The binder covers a patch of strands and loops on a cyclophilin-like domain-containing protein from Bacillota, where aromatic side chains mix with polar and charged ones. The structures and binding outcomes described here are all predictions, with no affinity measurements behind them.

Target sequence: MAYQGWTEPIEQVGATDESKNENSHAVDGRIKLTFNNEEVIVKMDDNPTSRDFIRLLPLTLTLEDYAGTEKINYLEKRLSTVDAPSGIDPSVEDFTYYSPWGNMAIFYKDFHYSNGLIKLGKIESGIEKLANMTGIFTVKIEKMD

Starting antibody Fv: VH: QVQLVQSGAEVKKPGASVKVSCKASGYTFTNYKIHWVRQAPGQGLEYMGWINYDSGKTNYAQKFQGRVTMTRDTSISTVYMEVRRLRSDDTAVYYCATIHYDFDVWGQGTLVTVSS VL: DIVMTQSPSSLSASVGDRVTITCRASQNIYYPLHWYQHEPGKAPKLLIYAASYLQGGVTSRFSGSGSGTDFTLTISTLQPEDFATYYCLQLRSTIKTFGGGTKVDIK

Folding the sequences together gives this model.
Amino acid sequence: MAYQGWTEPIEQVGATDESKNENSHAVDGRIKLTFNNEEVIVKMDDNPTSRDFIRLLPLTLTLEDYAGTEKINYLEKRLSTVDAPSGIDPSVEDFTYYSPWGNMAIFYKDFHYSNGLIKLGKIESGIEKLANMTGIFTVKIEKMD
Amino acid sequence: QVQLVQSGAEVKKPGASVKVSCKASGYTFTNYKIHWVRQAPGQGLEYMGWINYDSGKTNYAQKFQGRVTMTRDTSISTVYMEVRRLRSDDTAVYYCATIHYDFDVWGQGTLVTVSS
Amino acid sequence: DIVMTQSPSSLSASVGDRVTITCRASQNIYYPLHWYQHEPGKAPKLLIYAASYLQGGVTSRFSGSGSGTDFTLTISTLQPEDFATYYCLQLRSTIKTFGGGTKVDIK
Repeated sequence: MAYQGWTEPIEQVGATDESKNENSHAVDGRIKLTFNNEEVIVKMDDNPTSRDFIRLLPLTLTLEDYAGTEKINYLEKRLSTVDAPSGIDPSVEDFTYYSPWGNMAIFYKDFHYSNGLIKLGKIESGIEKLANMTGIFTVKIEKMD
Repeated sequence: QVQLVQSGAEVKKPGASVKVSCKASGYTFTNYKIHWVRQAPGQGLEYMGWINYDSGKTNYAQKFQGRVTMTRDTSISTVYMEVRRLRSDDTAVYYCATIHYDFDVWGQGTLVTVSS
Repeated sequence: DIVMTQSPSSLSASVGDRVTITCRASQNIYYPLHWYQHEPGKAPKLLIYAASYLQGGVTSRFSGSGSGTDFTLTISTLQPEDFATYYCLQLRSTIKTFGGGTKVDIK
């Protein structure tokens, strides 16, 4: 293990093609949400919390509406809050984690500043596809290849 | 500063209806859920239901299903809660509130007295 | 509906006492639980959100703990302004529910 403050991989070598392969998904940072024959792509930020979320993938989970502003799911595992700001002011298309409740939250409307809210990424397009879903619906979340 | 201001006290007879208003001010967005809560004399807080201000979608607690109607008028930033077929045990202070994570704002309360 | 069973329904205490109030949910609600202080003639005041997070502007004498089904509000050193009724509220389900309340009276 050669990295300080990161995960502890078995091998550290100079700048080789294997080093680039180990970082490929983090560099691209895209994940895909599939639901109701629709597809939405999220560009993920690179922070300890987003990396923890990506490590859980692939996931199949349900989303439900919360407050008329976001779609949520209560994750089975809590994500790291290392280096997270105290909170954020979410915007439309923000893919977030609310640490006090342990839920992911995808905003389709603006909302006020919330303590403990952490941005994980942003939806590139198609937010209306999520916003228009009613009730509880199933989503598959996976890394882009 | 976000505030919820409710209409004044009401005195009603059994069998009548009452409509309480809750006006929002200081909001920079219009997509709040407005919750309604009441407290009858000597009783605890009782949850009644909510209305989504933007869409007008409602959900009512089972006890109030069929007697309560929540509406809104987006032109004046106001939601309404109506209780029909009033009974004496509907005497209570009625509150509107927006509750979302740590964002928590309550109206001042409206006393509704139902007496013959 | 999720039933919230709050205990005790009332208690008598002196200034300086440590007070502990509990709520039990009829099913797992994870963390979406708020604690409110309510005084007659005023709107309820949020003290603790998400089971254990102190609301801004609230004295650190208040603390919350628990998750799942069992939750506790603690007042470490009771002050004269703390004599009020306290409620838990679960926010896990679409229809929210309050506990029955705990009245804290002066001894």

Numbering is sequential along each chain. Binder residues are marked VH or VL, and unmarked residues belong to the target.

What follows from VL Tyr53Trp, at a CDR-L2 position that rests against Pro100? The variant is predicted to bind more tightly than the start and becomes the running best. Tryptophan keeps the proline contact and also reaches Asn115 and Gly116, so its larger ring probably helps by covering more loop surface.

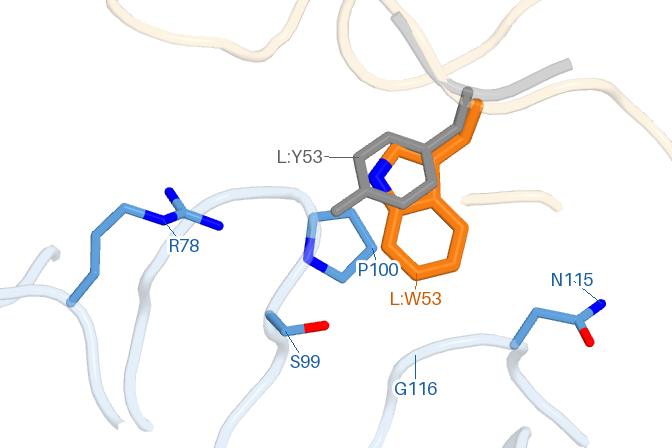
VL Tyr53Trp near Pro100, Asn115 and Gly116, with the old side chain gray, the new one orange and target residues blue. Throughout, dashed lines are the polar contacts of just the one model drawn; the text counts only contacts that most of the models share.

How does VH Phe103Leu/VL Ala50Val fare, given that the CDR-H3 phenylalanine lies against His112 and the CDR-L2 alanine against Pro100? It brings a large predicted loss, and no reliable complex emerges. Losing the ring or crowding the proline could be responsible, but the two cannot be separated.

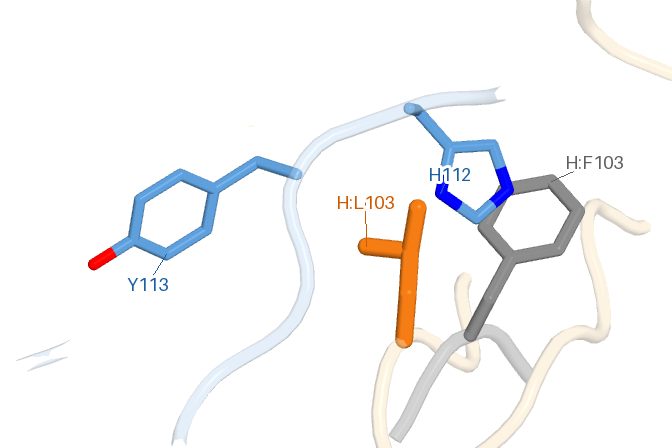
VH Phe103Leu with His112 and Tyr113.

In CDR-H3, VH Tyr101 hydrogen-bonds to Glu70 and Asn103 and nestles against Tyr98 and Trp101. What does VH Tyr101Asn do? It scores far below the running best, and its placement on the target is uncertain. Asparagine is polar but presumably too short to combine those bonds with aromatic packing.

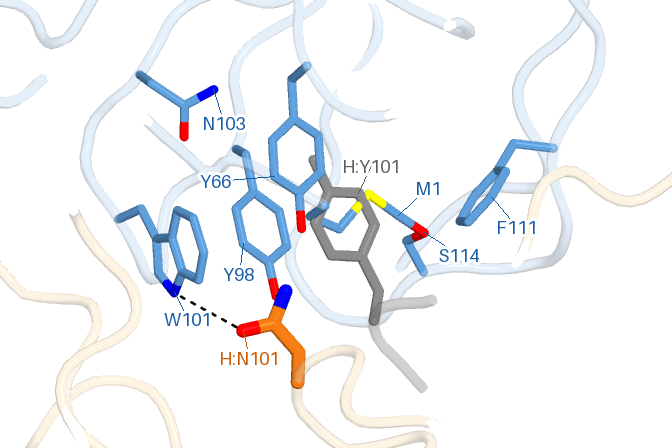
VH Tyr101Asn amid Tyr66, Tyr98, Trp101 and Asn103.

What about VH Lys33Tyr, which replaces a CDR-H1 lysine touching Ala67? This gives a large predicted gain and joins VL Tyr53Trp in the running best. Tyrosine contacts both Ala67 and Gly68, and a flat ring likely fits these small loop residues better than a flexible, charged chain.

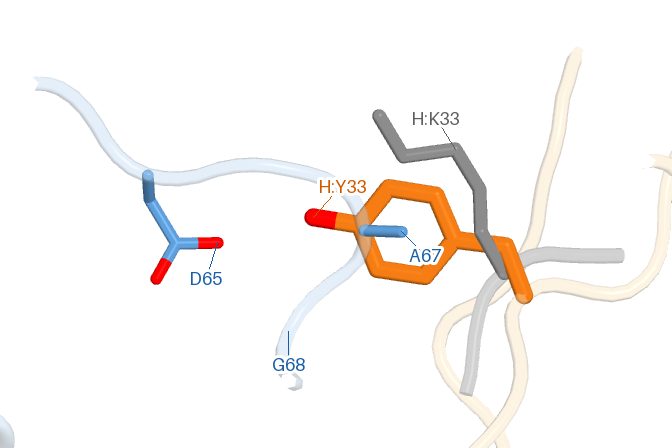
VH Lys33Tyr beside Asp65, Ala67 and Gly68.

VH Tyr101 now bonds to Glu70 and packs among Tyr66, Tyr98 and Trp101. How does VH Tyr101Ile compare? It is predicted to bind much more weakly. Isoleucine still meets Tyr98 and Trp101, but neither it nor VH His100 bonds to Glu70. New contacts from VH Asn31 to Thr69 and from VH Tyr33 to the Gly68 backbone apparently cannot compensate, suggesting that hydrophobic packing alone is insufficient here.

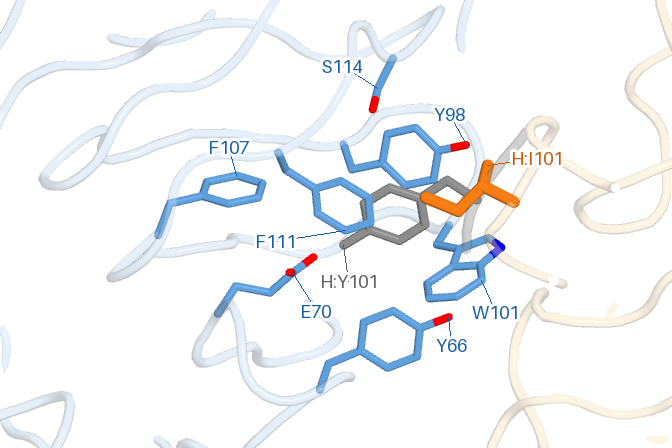
VH Tyr101Ile with Tyr66, Glu70, Tyr98 and Trp101.

What happens with VL Tyr30Gly/Gln55Lys, where the CDR-L1 tyrosine leans on Tyr74 and the CDR-L2 glutamine has no lasting contact? The variant scores far above the running best, and both substitutions are carried forward. Neither new residue touches the target consistently, although VH Tyr101 regains its hydrogen bond to Asn103. The effect may be indirect, through loop shape or charge, and neither substitution can be credited alone.

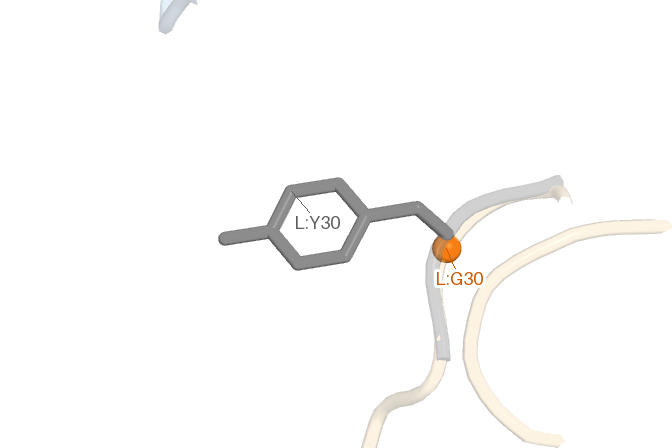
VL Tyr30Gly, with the old binder overlaid on the new pose and no target residue near enough to draw.

Framework residue VL Tyr49 only grazes Tyr98 and Asn115. What is the effect of VL Tyr49Leu? It is computed to be unfavorable. Leucine brushes just Tyr98, while VL Thr94 picks up Tyr66. Such faint contacts do little to explain the result, though the tyrosine may support neighboring loops.

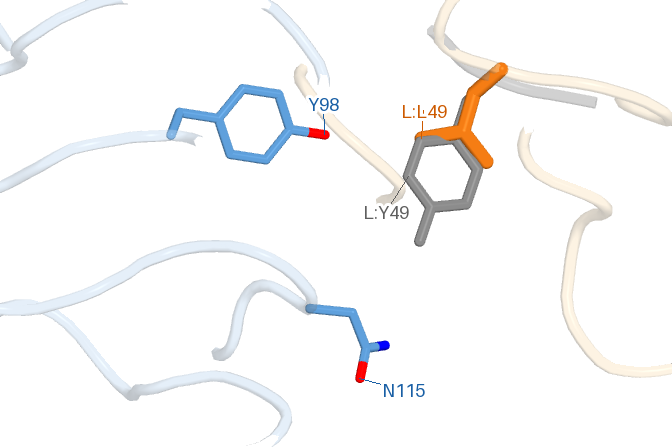
VL Tyr49Leu near Tyr98 and Asn115.

In CDR-L1, VL Pro32 sits against Tyr74 and Trp101. Where does VL Pro32Ile land? It scores below the running best. Isoleucine touches the same residues, so contacts offer no explanation, but proline's compact, rigid ring may set the loop's shape.

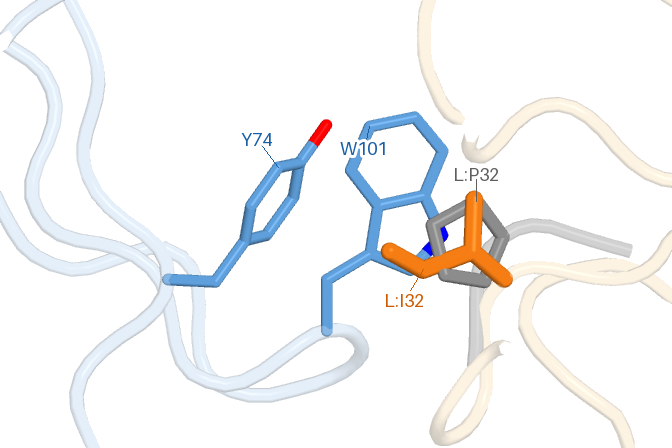
VL Pro32Ile against Tyr74 and Trp101.

What comes of VH Tyr101Met/VL Leu91Thr, replacing the tyrosine bonded to Glu70 and Asn103 and a CDR-L3 leucine that lies on Trp101? The pair brings a predicted loss. Methionine packs against Tyr98, Phe107, Phe111 and Ser114, and threonine hydrogen-bonds to Tyr66. Both give up Trp101, and the tyrosine's bonds disappear, so the new contacts may be a poor trade, though each substitution's share is unknown.

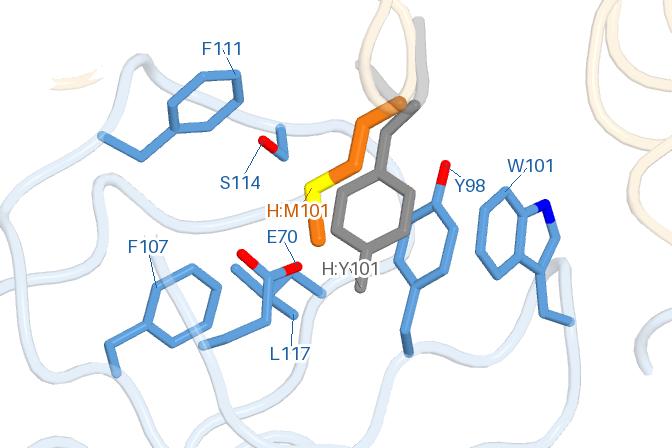
VH Tyr101Met with Glu70, Tyr98, Trp101, Phe107, Phe111 and Ser114.

How does VH Tyr32Phe affect a CDR-H1 position that contacts Phe111? Predicted binding is essentially unchanged, and the running best keeps its tyrosine. Phenylalanine rests against Lys109 instead, suggesting that the hydroxyl contributes little.

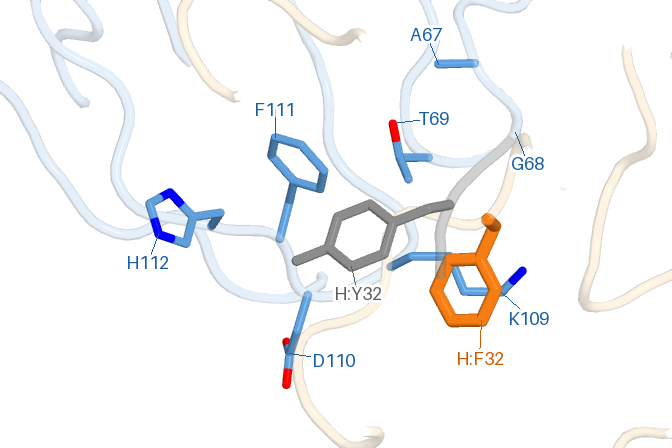
VH Tyr32Phe near Lys109 and Phe111.

VH Asn31 in CDR-H1 touches Lys109 and bonds to the Asp110 backbone, while VH His100 in CDR-H3 bonds to Glu70 amid Tyr66, Ala67 and Phe111. How does VH Asn31Glu/His100Tyr score? It is predicted to bind more weakly. Tyrosine preserves the histidine's contacts and adds a bond to Thr69, while glutamate stays on Lys109 but loses the backbone bond. Either that loss or the bulkier ring could be the cause.

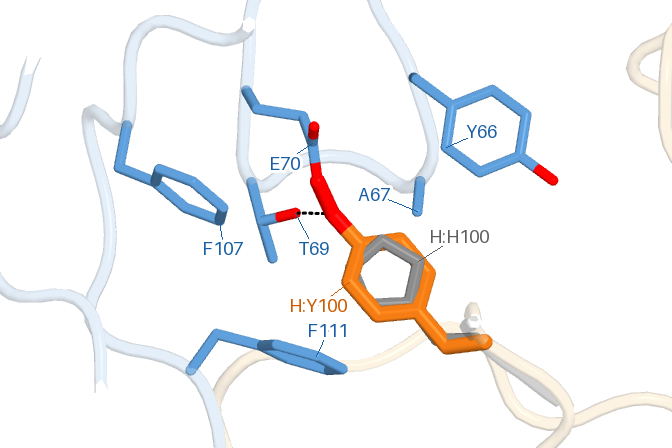
VH His100Tyr among Tyr66, Ala67, Thr69, Glu70 and Phe111.

What does VL Pro32Leu do in place of the proline beside Tyr74 and Trp101? The substitution is computed to be unfavorable. Leucine keeps both neighbors, but VH Tyr101 loses its bond to Asn103. As with isoleucine, a larger side chain on a freer backbone may disturb the fit.

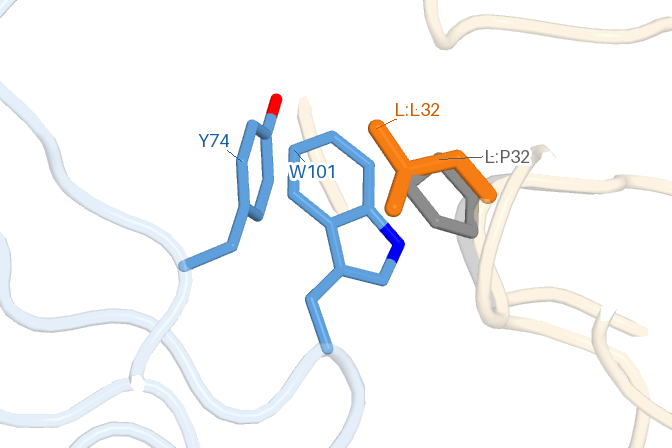
VL Pro32Leu beside Tyr74 and Trp101.

What results from VH Tyr32Leu/Asp102Thr, where the tyrosine meets Phe111 and the CDR-H3 aspartate hydrogen-bonds to Asn115? The variant scores far below the running best. Leucine merely skims Phe111 and His112, and threonine lies loosely near Tyr98 and the loop from Tyr113 to Asn115. Poorer packing and the missing bond may both contribute.

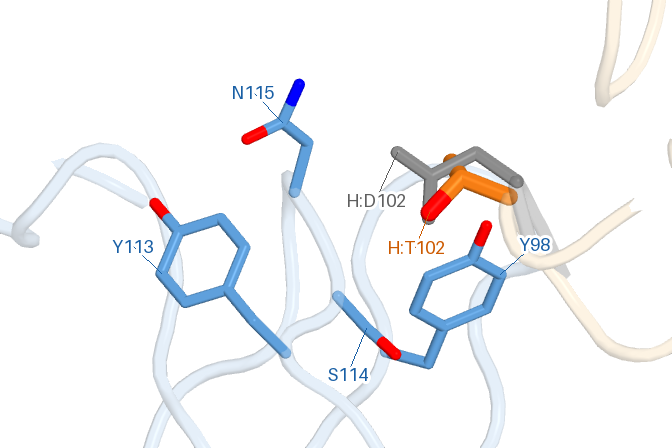
VH Asp102Thr with Tyr98, Tyr113, Ser114 and Asn115.

What if VH His100Leu alone replaces the histidine that bonds to Glu70 and touches Tyr66, Ala67 and Phe111? A large predicted loss follows. Leucine retains the packing but cannot donate a side-chain hydrogen bond, probably leaving the carboxylate poorly satisfied.

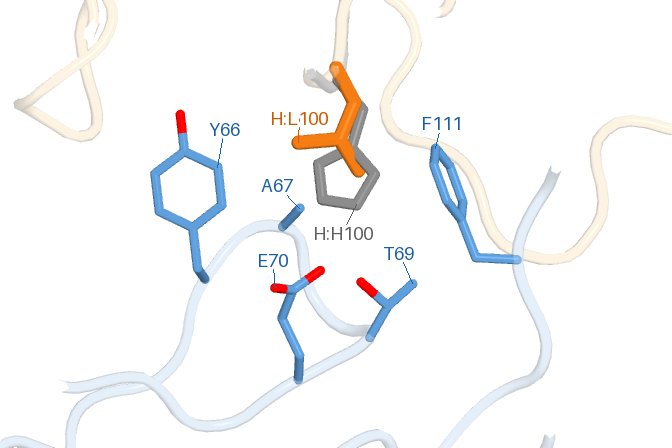
VH His100Leu with Tyr66, Ala67, Glu70 and Phe111.

How does VH Phe103Tyr/VL Pro32Phe perform, with the original phenylalanine on His112 and the proline on Tyr74 and Trp101? It is predicted to bind far more weakly. Both new rings keep those partners, and the tyrosine adds Phe111. However, the bonds from VH Asn31 to Asp110 and from VH Tyr101 to Asn103 vanish, so added bulk at either site may shift the binder.

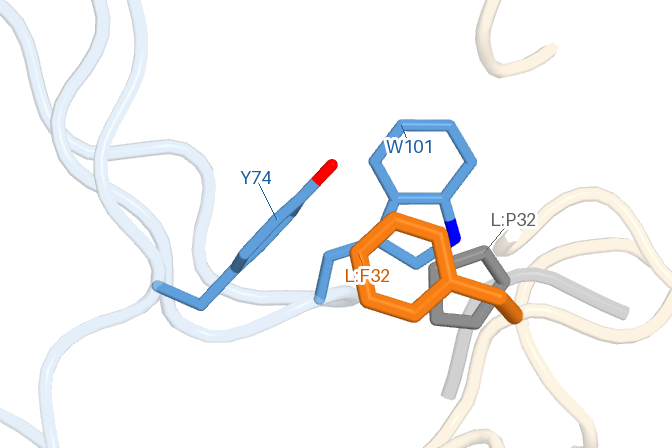
VL Pro32Phe against Tyr74 and Trp101.

What is the outcome of VH Tyr27Phe/Asp102Gly, given that the CDR-H1 tyrosine contacts His112 and the aspartate bonds to Asn115? It is a predicted loss. Phenylalanine makes no lasting contact, and glycine hardly reaches Tyr98. VH Tyr101 gains Tyr66 and VL Tyr31 gains Arg78, but these seemingly cannot offset what the pair gives up.

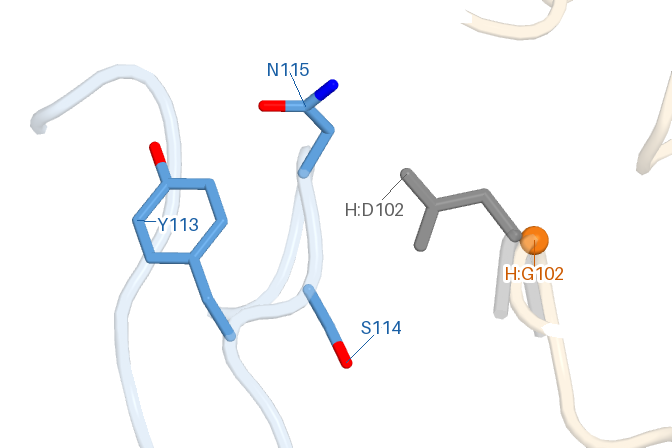
VH Asp102Gly near Tyr113, Ser114 and Asn115.

The best design overall carries VH Lys33Tyr and VL Tyr30Gly/Tyr53Trp/Gln55Lys. It is predicted to bind much more tightly than the start, with a confidently modelled interface in which VH Tyr33 also hydrogen-bonds to Asp65 and the Gly68 backbone.

Final design: VH: QVQLVQSGAEVKKPGASVKVSCKASGYTFTNYYIHWVRQAPGQGLEYMGWINYDSGKTNYAQKFQGRVTMTRDTSISTVYMEVRRLRSDDTAVYYCATIHYDFDVWGQGTLVTVSS VL: DIVMTQSPSSLSASVGDRVTITCRASQNIGYPLHWYQHEPGKAPKLLIYAASWLKGGVTSRFSGSGSGTDFTLTISTLQPEDFATYYCLQLRSTIKTFGGGTKVDIK

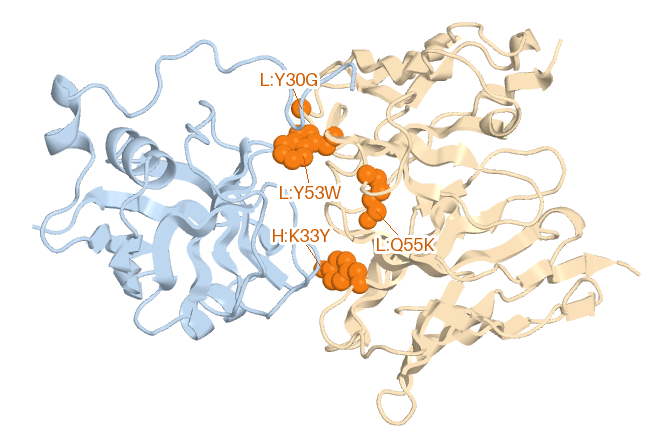
The whole final complex, with the target pale blue, the binder pale orange and the side chains that differ from the start as orange spheres.

For this target, the predictions favor a CDR-H3 that combines ring packing with hydrogen bonding: VH His100 and VH Tyr101 both engage Glu70, and the tyrosine also reaches Asn103, Tyr98 and Trp101. Around that core they favor broad aromatics, with VH Tyr33 on Ala67 and Gly68 and VL Trp53 on Pro100, Asn115 and Gly116. Compact VL Pro32 suits Tyr74 and Trp101, VL Tyr49 is preferred to leucine, and VH position 32 accepts tyrosine or phenylalanine.

VL Gly30 and VL Lys55 are supported only as a pair. Paired substitutions also argue, less firmly, for keeping VH Asn31 at the Asp110 backbone, VH Asp102 at Asn115, VH Phe103 on His112 and VL Leu91 on Trp101. The changes to avoid are aliphatic residues at VH positions 100 and 101, a short polar residue at VH 101, and bulkier replacements for VL Pro32.